# Substitutions in an antibody Fv against a YbaB/EbfC family protein

## The starting design

The starting design is an antibody Fv set against a nucleoid-associated protein of the YbaB/EbfC family, from Actinomycetes. Nothing here is measured: every structure and effect comes from prediction.

Target sequence: MQDLDSGPRPPRLDHERLRTNLLTVQQELGRVRATADSDDGLVSATVGGRGELLDLVLDPRIYRSTDSTALAETILGTVRDAVELAADEAFELTRDVLSAKATRDRADLAFDPLLEQLDRGGRP

Starting Fv: VH: EVKLQESGPSLVKPSQTLSLTCSVTGDSIKNWNWSWIRQFPGNRLEYMGFVRSDDIPYYNPSLKSRISITRDTSKNQYYLDLNSVTTEDTAVYYCANRQKSYWGQGTTVTVSS VL: DIELTQSPATLSVTPGNSVSISCRASQSSFMYAGLIFFFWYQQKSHESPRLLIKYATTLVSGIPSRFSGSGSGTDFTLSINSVETEDLAVYFCQQSAGGLITFGGGTKLEIK

A model of the two together, with the target as the first chain:
């Protein structure tokens, strides 16, 4: 539901809402996990919310072939596919923030300096 | 070979719900994001939305109150429901997968009394 | 509304010559892990669109190398070097920005 405060919006309130939204996005991005499988099902790759590779599973049937170049290409393609899936989730998670803030900043959320500044201020 | 095939009515009356099915063969819909895109007379394209592998959808905000995209992995199908259609919803409807560059052939839907 | 303005609307070219198609956006493209969410599609008569360029600059596998993409932020260009008769089509850009996925209005490429 919409915020019930319909009075003037002081600058400090706008900053607090932005900070809360960015912290929420940061928390949700930290939970992003996307997994892709190769077409043959022999390779599975999982990436996190910044596109980092978290897991790589190779079915033992990969040893039936000696074509290591083809296997490397399949692994790279599978990782890339996982990154694309994670990016779609990140797009959805950040769309309210992007429509208000990130469109002005044009930031890649994985490399967004503002989010890093907030992380630095809140780190353990 | 991967094939996406749209099916459903070619004529729908105003105020009714447009329901389309995309049947996928050659790949599993358990993975990837599966989309609906429509093309109006005059060639304008509109991205309607997609459904993720965890069944969470993205919907174009202009359609959000009227659109539903769902899937049935046991049938390897996913669906479009568009409520309360008007003549402005007349278009060719495509199912598509953005990550793998799959497109169906499209199905023409006319909204008319 | 996010505006994605594609120009020119129509382009006529002699085979062997090169062309450029421009898209200008009202907002910067969504970016994730260095990937710019901007795409180029080709649609030939009576066919579905097909993806040519992903993430602004990456040529899709199987697409001829005479196609290339460039740009960032709000300005993007599709270039076709040495146009061939098979390139007769309508070309669309697509952007993810401001929480929306938006297509350009299209550029019809005609062959003289």
């Amino acid at each position: 539901m919409q915020d019930l405060d319909s009075g003037p919006r002081p600058p400090r309130l706008d900053h607090e809402r932005l900070r809360t939204n960015l912290l929420t996005v940061q928390q949700e991005l930290g939970r992003v996990r996307a997994t892709a499988d190769s077409d043959d099902g022999l390779v599975s790759a999982t990436v996190g919310g910044r596109g980092e590779l978290l897991d790589l599973v190779l079915d033992p049937r990969i040893y039936r072939s000696t074509d290591s170049t083809a296997l490397a290409e399949t692994i790279l393609g599978t990782v890339r596919d996982a990154v694309e899936l994670a990016a779609d989730e990140a797009f959805e998670l950040t769309r309210d923030v992007l429509s208000a803030k990130a469109t002005r900043d044009r930031a890649d959320l994985a490399f967004d300096p503002l989010l890093e500044q907030l992380d630095r201020g809140g780190r353990p | 070979e991967v094939k996406l095939q749209e099916s459903g009515p070619s004529l729908v009356k105003p105020s009714q719900t447009l329901s389309l099915t995309c049947s996928v063969t050659g790949d599993s819909i358990k993975n990837w994001n599966w989309s609906w895109i429509r093309q109006f007379p005059g060639n304008r394209l509109e991205y309607m939305g997609f459904v993720r592998s965890d069944d969470i959808p993205y919907y174009n905000p202009s359609l959000k109150s009227r659109i539903s995209i769902t899937r049935d992995t046991s049938k390897n199908q996913y669906y479009l429901d568009l409520n309360s259609v008007t003549t402005e919803d007349t278009a060719v409807y495509y199912c598509a997968n953005r990550q793998k560059s799959y497109w169906g052939q499209g199905t023409t839907v006319t909204v008319s009394s | 509304d996010i505006e994605l303005t594609q120009s020119p609307a129509t382009l006529s070219v002699t085979p062997g010559n090169s062309v450029s198609i421009s898209c200008r956006a009202s907002q910067s493209s969504f970016m994730y892990a260095g990937l710019i969410f901007f795409f180029w599609y080709q649609q030939k008569s009576h066919e579905s669109p097909r993806l040519l360029i992903k993430y602004a600059t990456t040529l899709v596998s199987g697409i001829p190398s005479r196609f290339s993409g460039s740009g960032s932020g709000t300005d993007f260009t599709l270039s076709i070097n040495s146009v061939e008769t098979e390139d007769l089509a309508v070309y669309f850009c697509q952007q993810s920005a401001g929480g929306l996925i938006t297509f350009g209005g299209g550029t019809k490429l005609e062959i003289k």

Numbering runs sequentially along each chain rather than following an antibody scheme. Binder residues are marked VH or VL, and all others belong to the target.

The Fv sits along a helical stretch from D81 to R95. VH meets its acidic side chains, with salt bridges from VH R52 to E89, VH R98 to D88, and VH K100 to D81 and the loop residue D39. VH W32 rests on A36, D81 and L85. VL covers a less polar surface, with VL F30, Y32 and F37 lying over the patch formed by A86, A87, A90 and F91. This is the first working design.

## Step 1: VL Y32R

Changing Y to W or another aromatic would keep a ring in CDR-L1, whereas this step changes Y to R at position 32 of VL. Predicted affinity falls sharply. The tyrosine hydrogen bonds to the backbone of G48 and G49 and lies against G49, A86, A87 and A90. With arginine, no reliable pose emerges. A flexible, charged side chain is probably a poor match for this glycine- and alanine-rich surface, and the tyrosine stays.

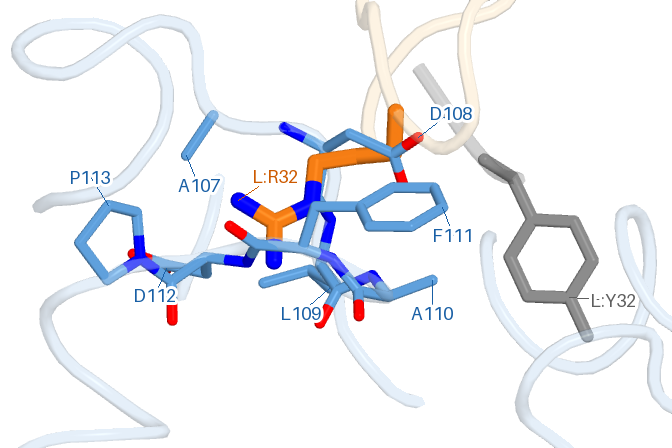
VL Y32R overlaid on the earlier pose near target A107 to P113, with the old side chain gray, the new one orange and target residues blue. Only one of the repeated predictions is pictured each time, with dashes for its possible hydrogen bonds; the text follows the consensus of the predictions, so the two can differ.

## Step 2: VH R98L and VL F37I

This step changes R to L at position 98 of VH and F to I at position 37 of VL. The variant is predicted to bind much worse. The CDR-H3 arginine pairs with D88, which leucine cannot do, and the CDR-L1 phenylalanine covers A87. The variant cannot be placed with confidence, so the loss cannot be divided between the substitutions. Both are dropped.

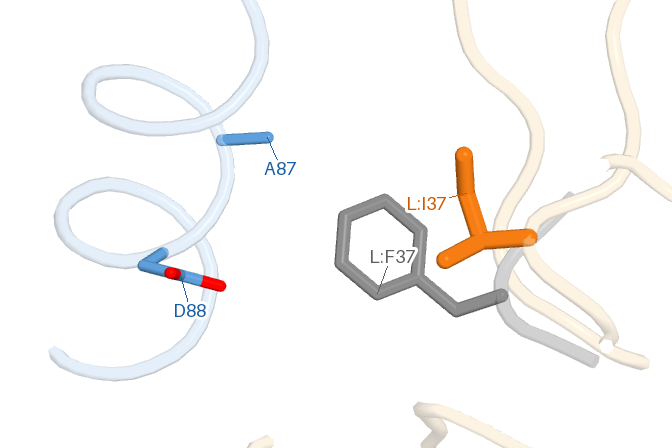
VL F37I overlaid on the earlier pose, with target A87 and D88.

## Step 3: VL F30L

With F to L at position 30 of VL, in CDR-L1, predicted affinity holds roughly level. The phenylalanine touches A90 and F91, while the leucine meets target L98 in a shifted pose. VH F50 gains contact with D88 and VH Q99 with E84 and L85, but the salt bridge from VL K54 to E84 is among the losses. These changes may offset each other. The working design keeps its phenylalanine.

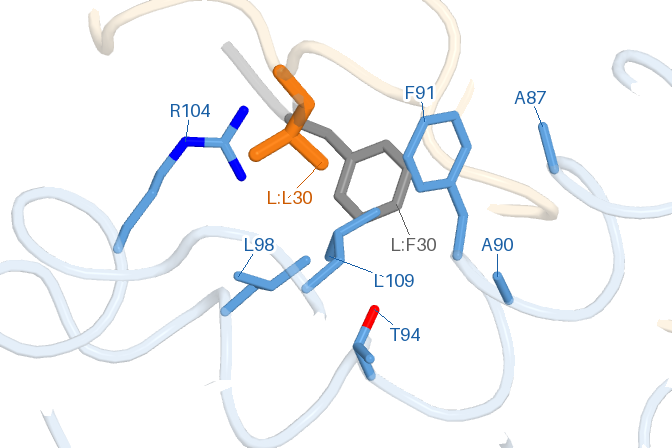
VL F30L among target A90, F91, T94 and L98.

## Step 4: VH R52H and VL G99F

Next come R to H at position 52 of VH and G to F at position 99 of VL, and predicted affinity falls. The CDR-H2 arginine forms a salt bridge with E89, and the CDR-L3 glycine only grazes F91 and R95. No dependable pose is found for the variant. Histidine is shorter and mostly neutral, and phenylalanine adds bulk where there was no side chain, so either could be responsible. Neither is kept.

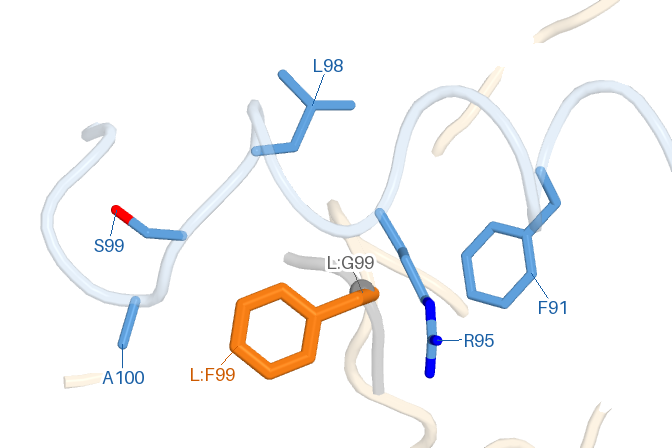
VL G99F near target F91, R95 and L98.

## Step 5: VL Y32D

Substituting Y to D at position 32 of VL gives a design predicted to bind far worse. As with arginine, the pose is too uncertain to read. Aspartate has no ring to cover the alanines, and it brings a negative charge to an already acidic target. The failure of both charges suggests that this site prefers a neutral side chain. Tyrosine remains.

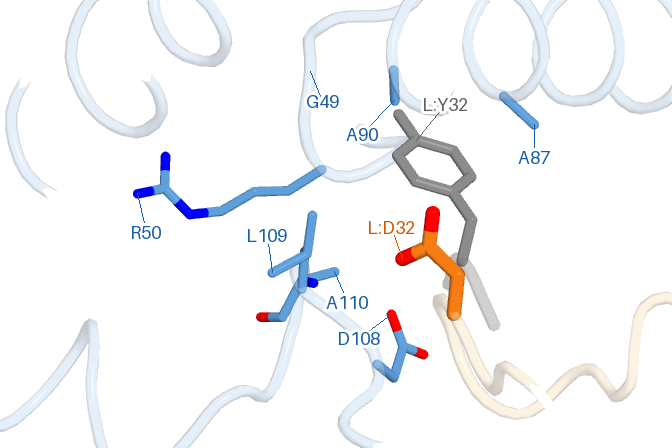
VL Y32D overlaid on the earlier pose, with target G49, R50, A87 and A90.

## Step 6: VH Y58D and VH Q99P

VH takes two substitutions, Y to D at position 58 and Q to P at position 99. Predicted affinity rises. In CDR-H2, the tyrosine lies on F91, E92 and R95, whereas the aspartate forms a salt bridge with R95, though it sits close to the like-charged E92. In CDR-H3, the glutamine's hydrogen bond to D88 gives way to proline resting on E84 and L85.

Elsewhere, VL F30 reaches L109, VL Y55 hydrogen bonds to E84, and the VL G99 backbone does so to R95. The new charge pair and a stiffer CDR-H3 are both plausible causes, but neither is tested alone. Both substitutions enter the working design.

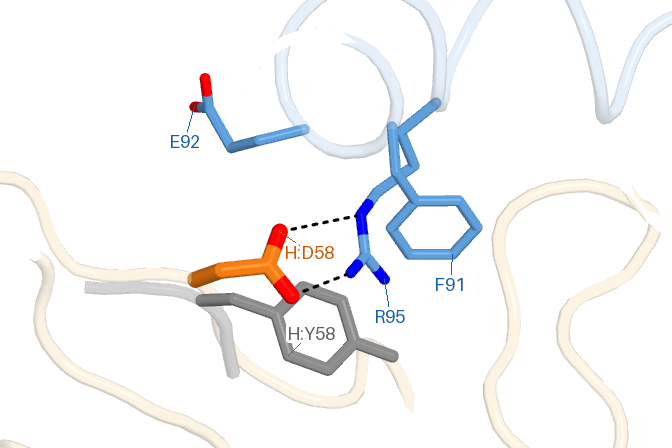
VH Y58D beside target F91, E92 and R95.

## Step 7: VH Y59R and VL G98D

The pairing of Y to R at position 59 of VH with G to D at position 98 of VL is predicted to bind worse. Both original residues are peripheral: the CDR-H2 tyrosine brushes R95, and the CDR-L3 glycine brushes target L98 and S99. Neither replacement makes a lasting contact. The Fv moves, and although VH R98 gains a salt bridge to E92, VH W32 leaves A36 and D81. The contacts do not show which substitution causes this, and both are set aside.

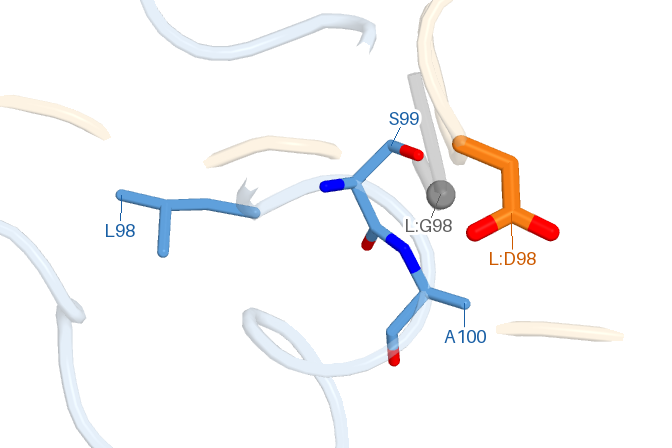
VL G98D near target L98, S99 and A100.

## Step 8: VH P99R and VL M31V

Here the substitutions are P to R at position 99 of VH and M to V at position 31 of VL. Predicted affinity falls. The arginine trades the proline's fit against E84 and L85 for salt bridges to E84 and D88. In CDR-L1, the methionine touches D108 and shares a backbone hydrogen bond with L109, while valine only skims D119.

The pose changes, costing VH W32 its hold on A36 and D81, and VH N33 its hydrogen bond to D88. New salt bridges do not guarantee a better interface overall. The pair is not retained.

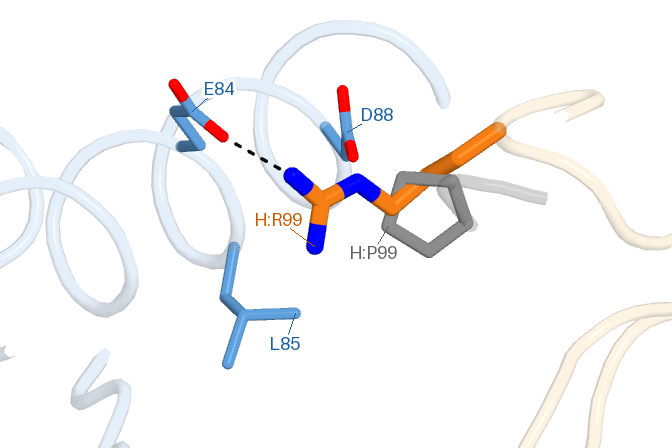
VH P99R with target E84, L85 and D88, the old binder overlaid on the new pose.

## Step 9: VH R52S

After R to S at position 52 of VH, predicted affinity drops steeply. In the working design this arginine bridges both E89 and E92, whereas serine has no stable contact. The Fv shifts, and VH W32 and VH N33 lose the same contacts as in step 8. This substitution isolates the position and, consistent with the histidine variant, suggests a need for reach and positive charge. Arginine stays.

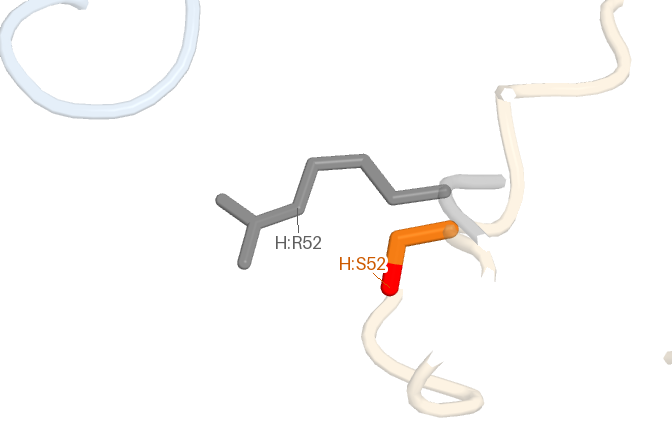
VH R52S, the old binder overlaid on the new pose, with no target residue close enough to draw.

## Step 10: VH R98V

The substitution R to V at position 98 of VH is predicted to bind much worse. Valine cannot reproduce the salt bridge to D88, and no convincing pose results. Unlike in step 2, VL F37 is intact, so replacing the arginine is enough to cause a large loss. The working design is unchanged.

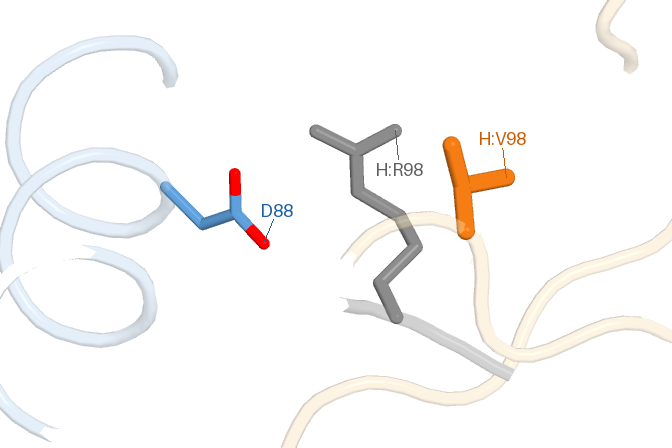
VH R98V overlaid on the earlier pose, with target D88.

## Step 11: VH P99R and VL Y55H

This step combines P to R at position 99 of VH with Y to H at position 55 of VL, and predicted affinity falls. The arginine now touches L85 without forming salt bridges. In CDR-L2, histidine still meets E84 but lacks the tyrosine's hydrogen bond to it. The pose shifts, and VH N33 exchanges D88 for E92.

Both variants with VH R99 displace the Fv, hinting that proline fits better, though each carries a second substitution. Neither change is adopted.

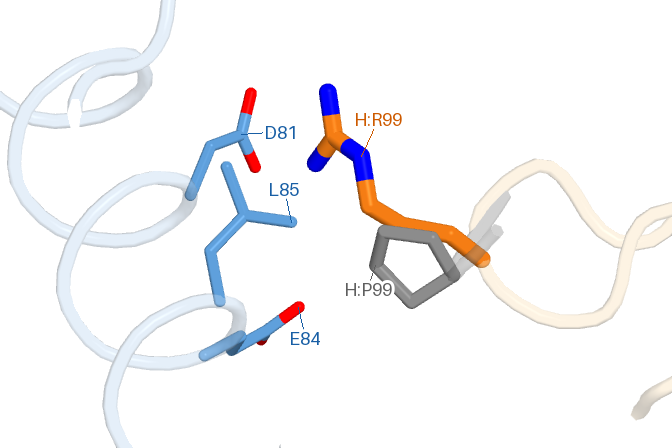
VH P99R near target D81, E84 and L85.

## Step 12: VH I56R and VL Y32V

With I to R at position 56 of VH and Y to V at position 32 of VL, the Fv is predicted to bind worse. The CDR-H2 isoleucine hardly reaches E92, and arginine finds no steady partner. The tyrosine, which in the working design hydrogen bonds to the G49 backbone and covers V83, A86, A87, A90 and A110, gives way to a valine touching only A87. The pose also moves. Valine is probably too small for the site, although the arginine may contribute to the loss. Both are discarded.

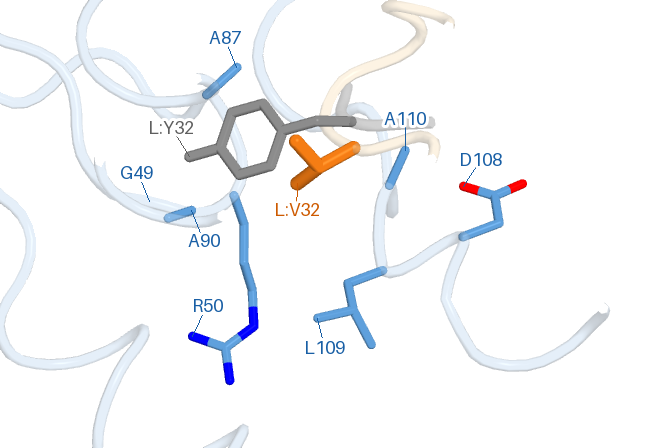
VL Y32V with target G49, R50, A87 and A90.

## Step 13: VL S96L

Changing S to L at position 96 of VL leaves predicted affinity about the same. Both side chains rest against F91 from CDR-L3, and VH R98 gains some packing on D88. The position seems to have room for leucine without rewarding it, so serine is retained.

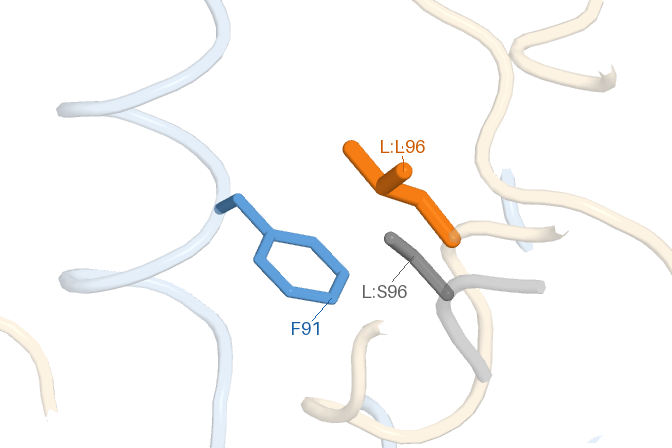
VL S96L beside target F91.

## Step 14: VL G98Q

For G to Q at position 98 of VL, predicted affinity falls. The glutamine reaches A102, beyond the glycine's faint contact with target L98 and S99. However, the Fv shifts, VH W32 comes off A36 and D81, and VH R52 no longer lies against E89. Taken with the aspartate variant, this suggests that CDR-L3 benefits from glycine's small size or backbone freedom. Glycine stays.

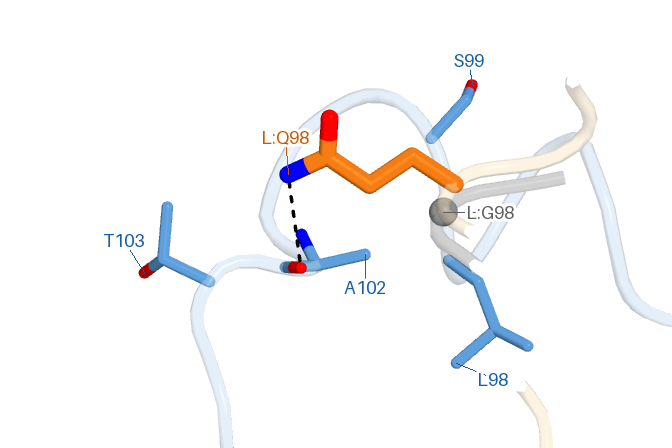
VL G98Q near target L98, S99, A102 and T103.

## Step 15: VH R98Y

A variant with R to Y at position 98 of VH is predicted to bind worse. Tyrosine makes no persistent contact in place of the salt bridge to D88, and VH N33 also loses its hydrogen bond to that aspartate. Leucine, valine and tyrosine differ in shape but all lack a positive charge, which is probably what the site needs. Arginine remains in place.

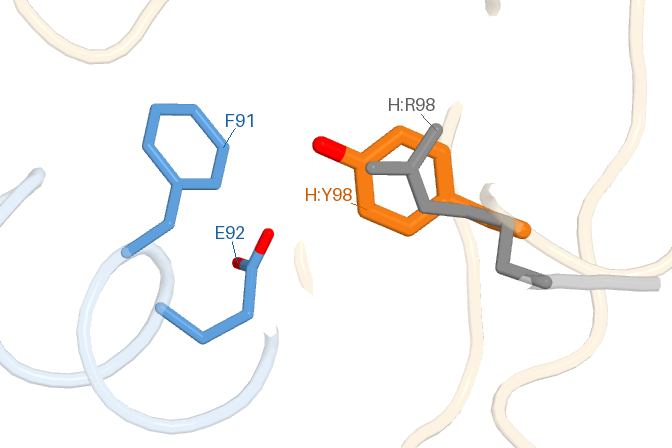
VH R98Y with target F91 and E92, the old binder overlaid on the new pose.

## Step 16: VL Y32F

With Y to F at position 32 of VL, predicted affinity rises. Removing the hydroxyl gives up the hydrogen bond to the G49 backbone. The ring still covers V83, A86, A87 and A90, and now also lies against G49, R50, G51 and L109 while leaving A110.

Elsewhere, VH R98 adds a salt bridge to E84, VH W32 moves from D81 to D37, and VH K100 hydrogen bonds to the D37 backbone. VH D58 also escapes its close approach to E92. Alongside the arginine, aspartate and valine variants, this suggests that the site values a large, nonpolar ring more than the hydrogen bond. The substitution joins the working design.

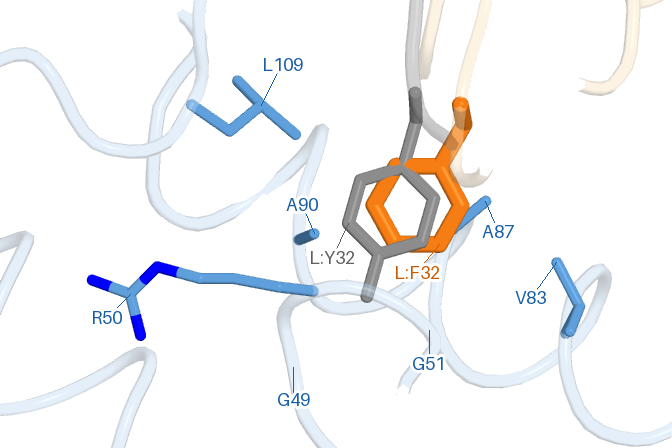
VL Y32F among target G49, R50, G51, V83, A87, A90 and L109.

## The resulting design

The best design carries Y to D at position 58 and Q to P at position 99 of VH, and Y to F at position 32 of VL. It is predicted to bind far better than the starting Fv, with moderate confidence in the modelled interface.

Final Fv: VH: EVKLQESGPSLVKPSQTLSLTCSVTGDSIKNWNWSWIRQFPGNRLEYMGFVRSDDIPDYNPSLKSRISITRDTSKNQYYLDLNSVTTEDTAVYYCANRPKSYWGQGTTVTVSS VL: DIELTQSPATLSVTPGNSVSISCRASQSSFMFAGLIFFFWYQQKSHESPRLLIKYATTLVSGIPSRFSGSGSGTDFTLSINSVETEDLAVYFCQQSAGGLITFGGGTKLEIK

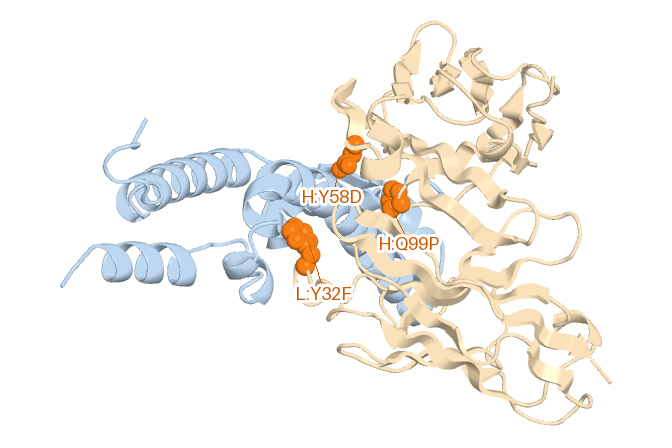
The final complex, with the target pale blue, the binder pale orange and side chains that differ from the start as orange spheres.

## What this target wants

The predictions favor long, positive side chains against the acidic helix, above all VH R52 at E89 and E92 and VH R98 at E84 and D88. They also favor a neutral aromatic at VL 32, with phenylalanine the best of those tried, between the helix's alanines and the G49 to G51 segment. Aspartate at VH 58, facing R95, and proline at VH 99, against E84 and L85, are favored as a pair.

VH W32, VH N33, VH K100, VL K54 and VL Y55 support the modelled interface, though none is substituted alone. VL 30 and VL 96 each tolerate leucine without a clear gain.

The predictions argue against replacing either key arginine with a neutral residue, putting a charge or a small side chain at VL 32, or replacing the glycine at VL 98. Added arginines bring no predicted benefit in the combinations tried. New contacts deserve caution when they come with VH W32 leaving A36 or VH N33 leaving D88, a recurring pattern in variants predicted to bind worse.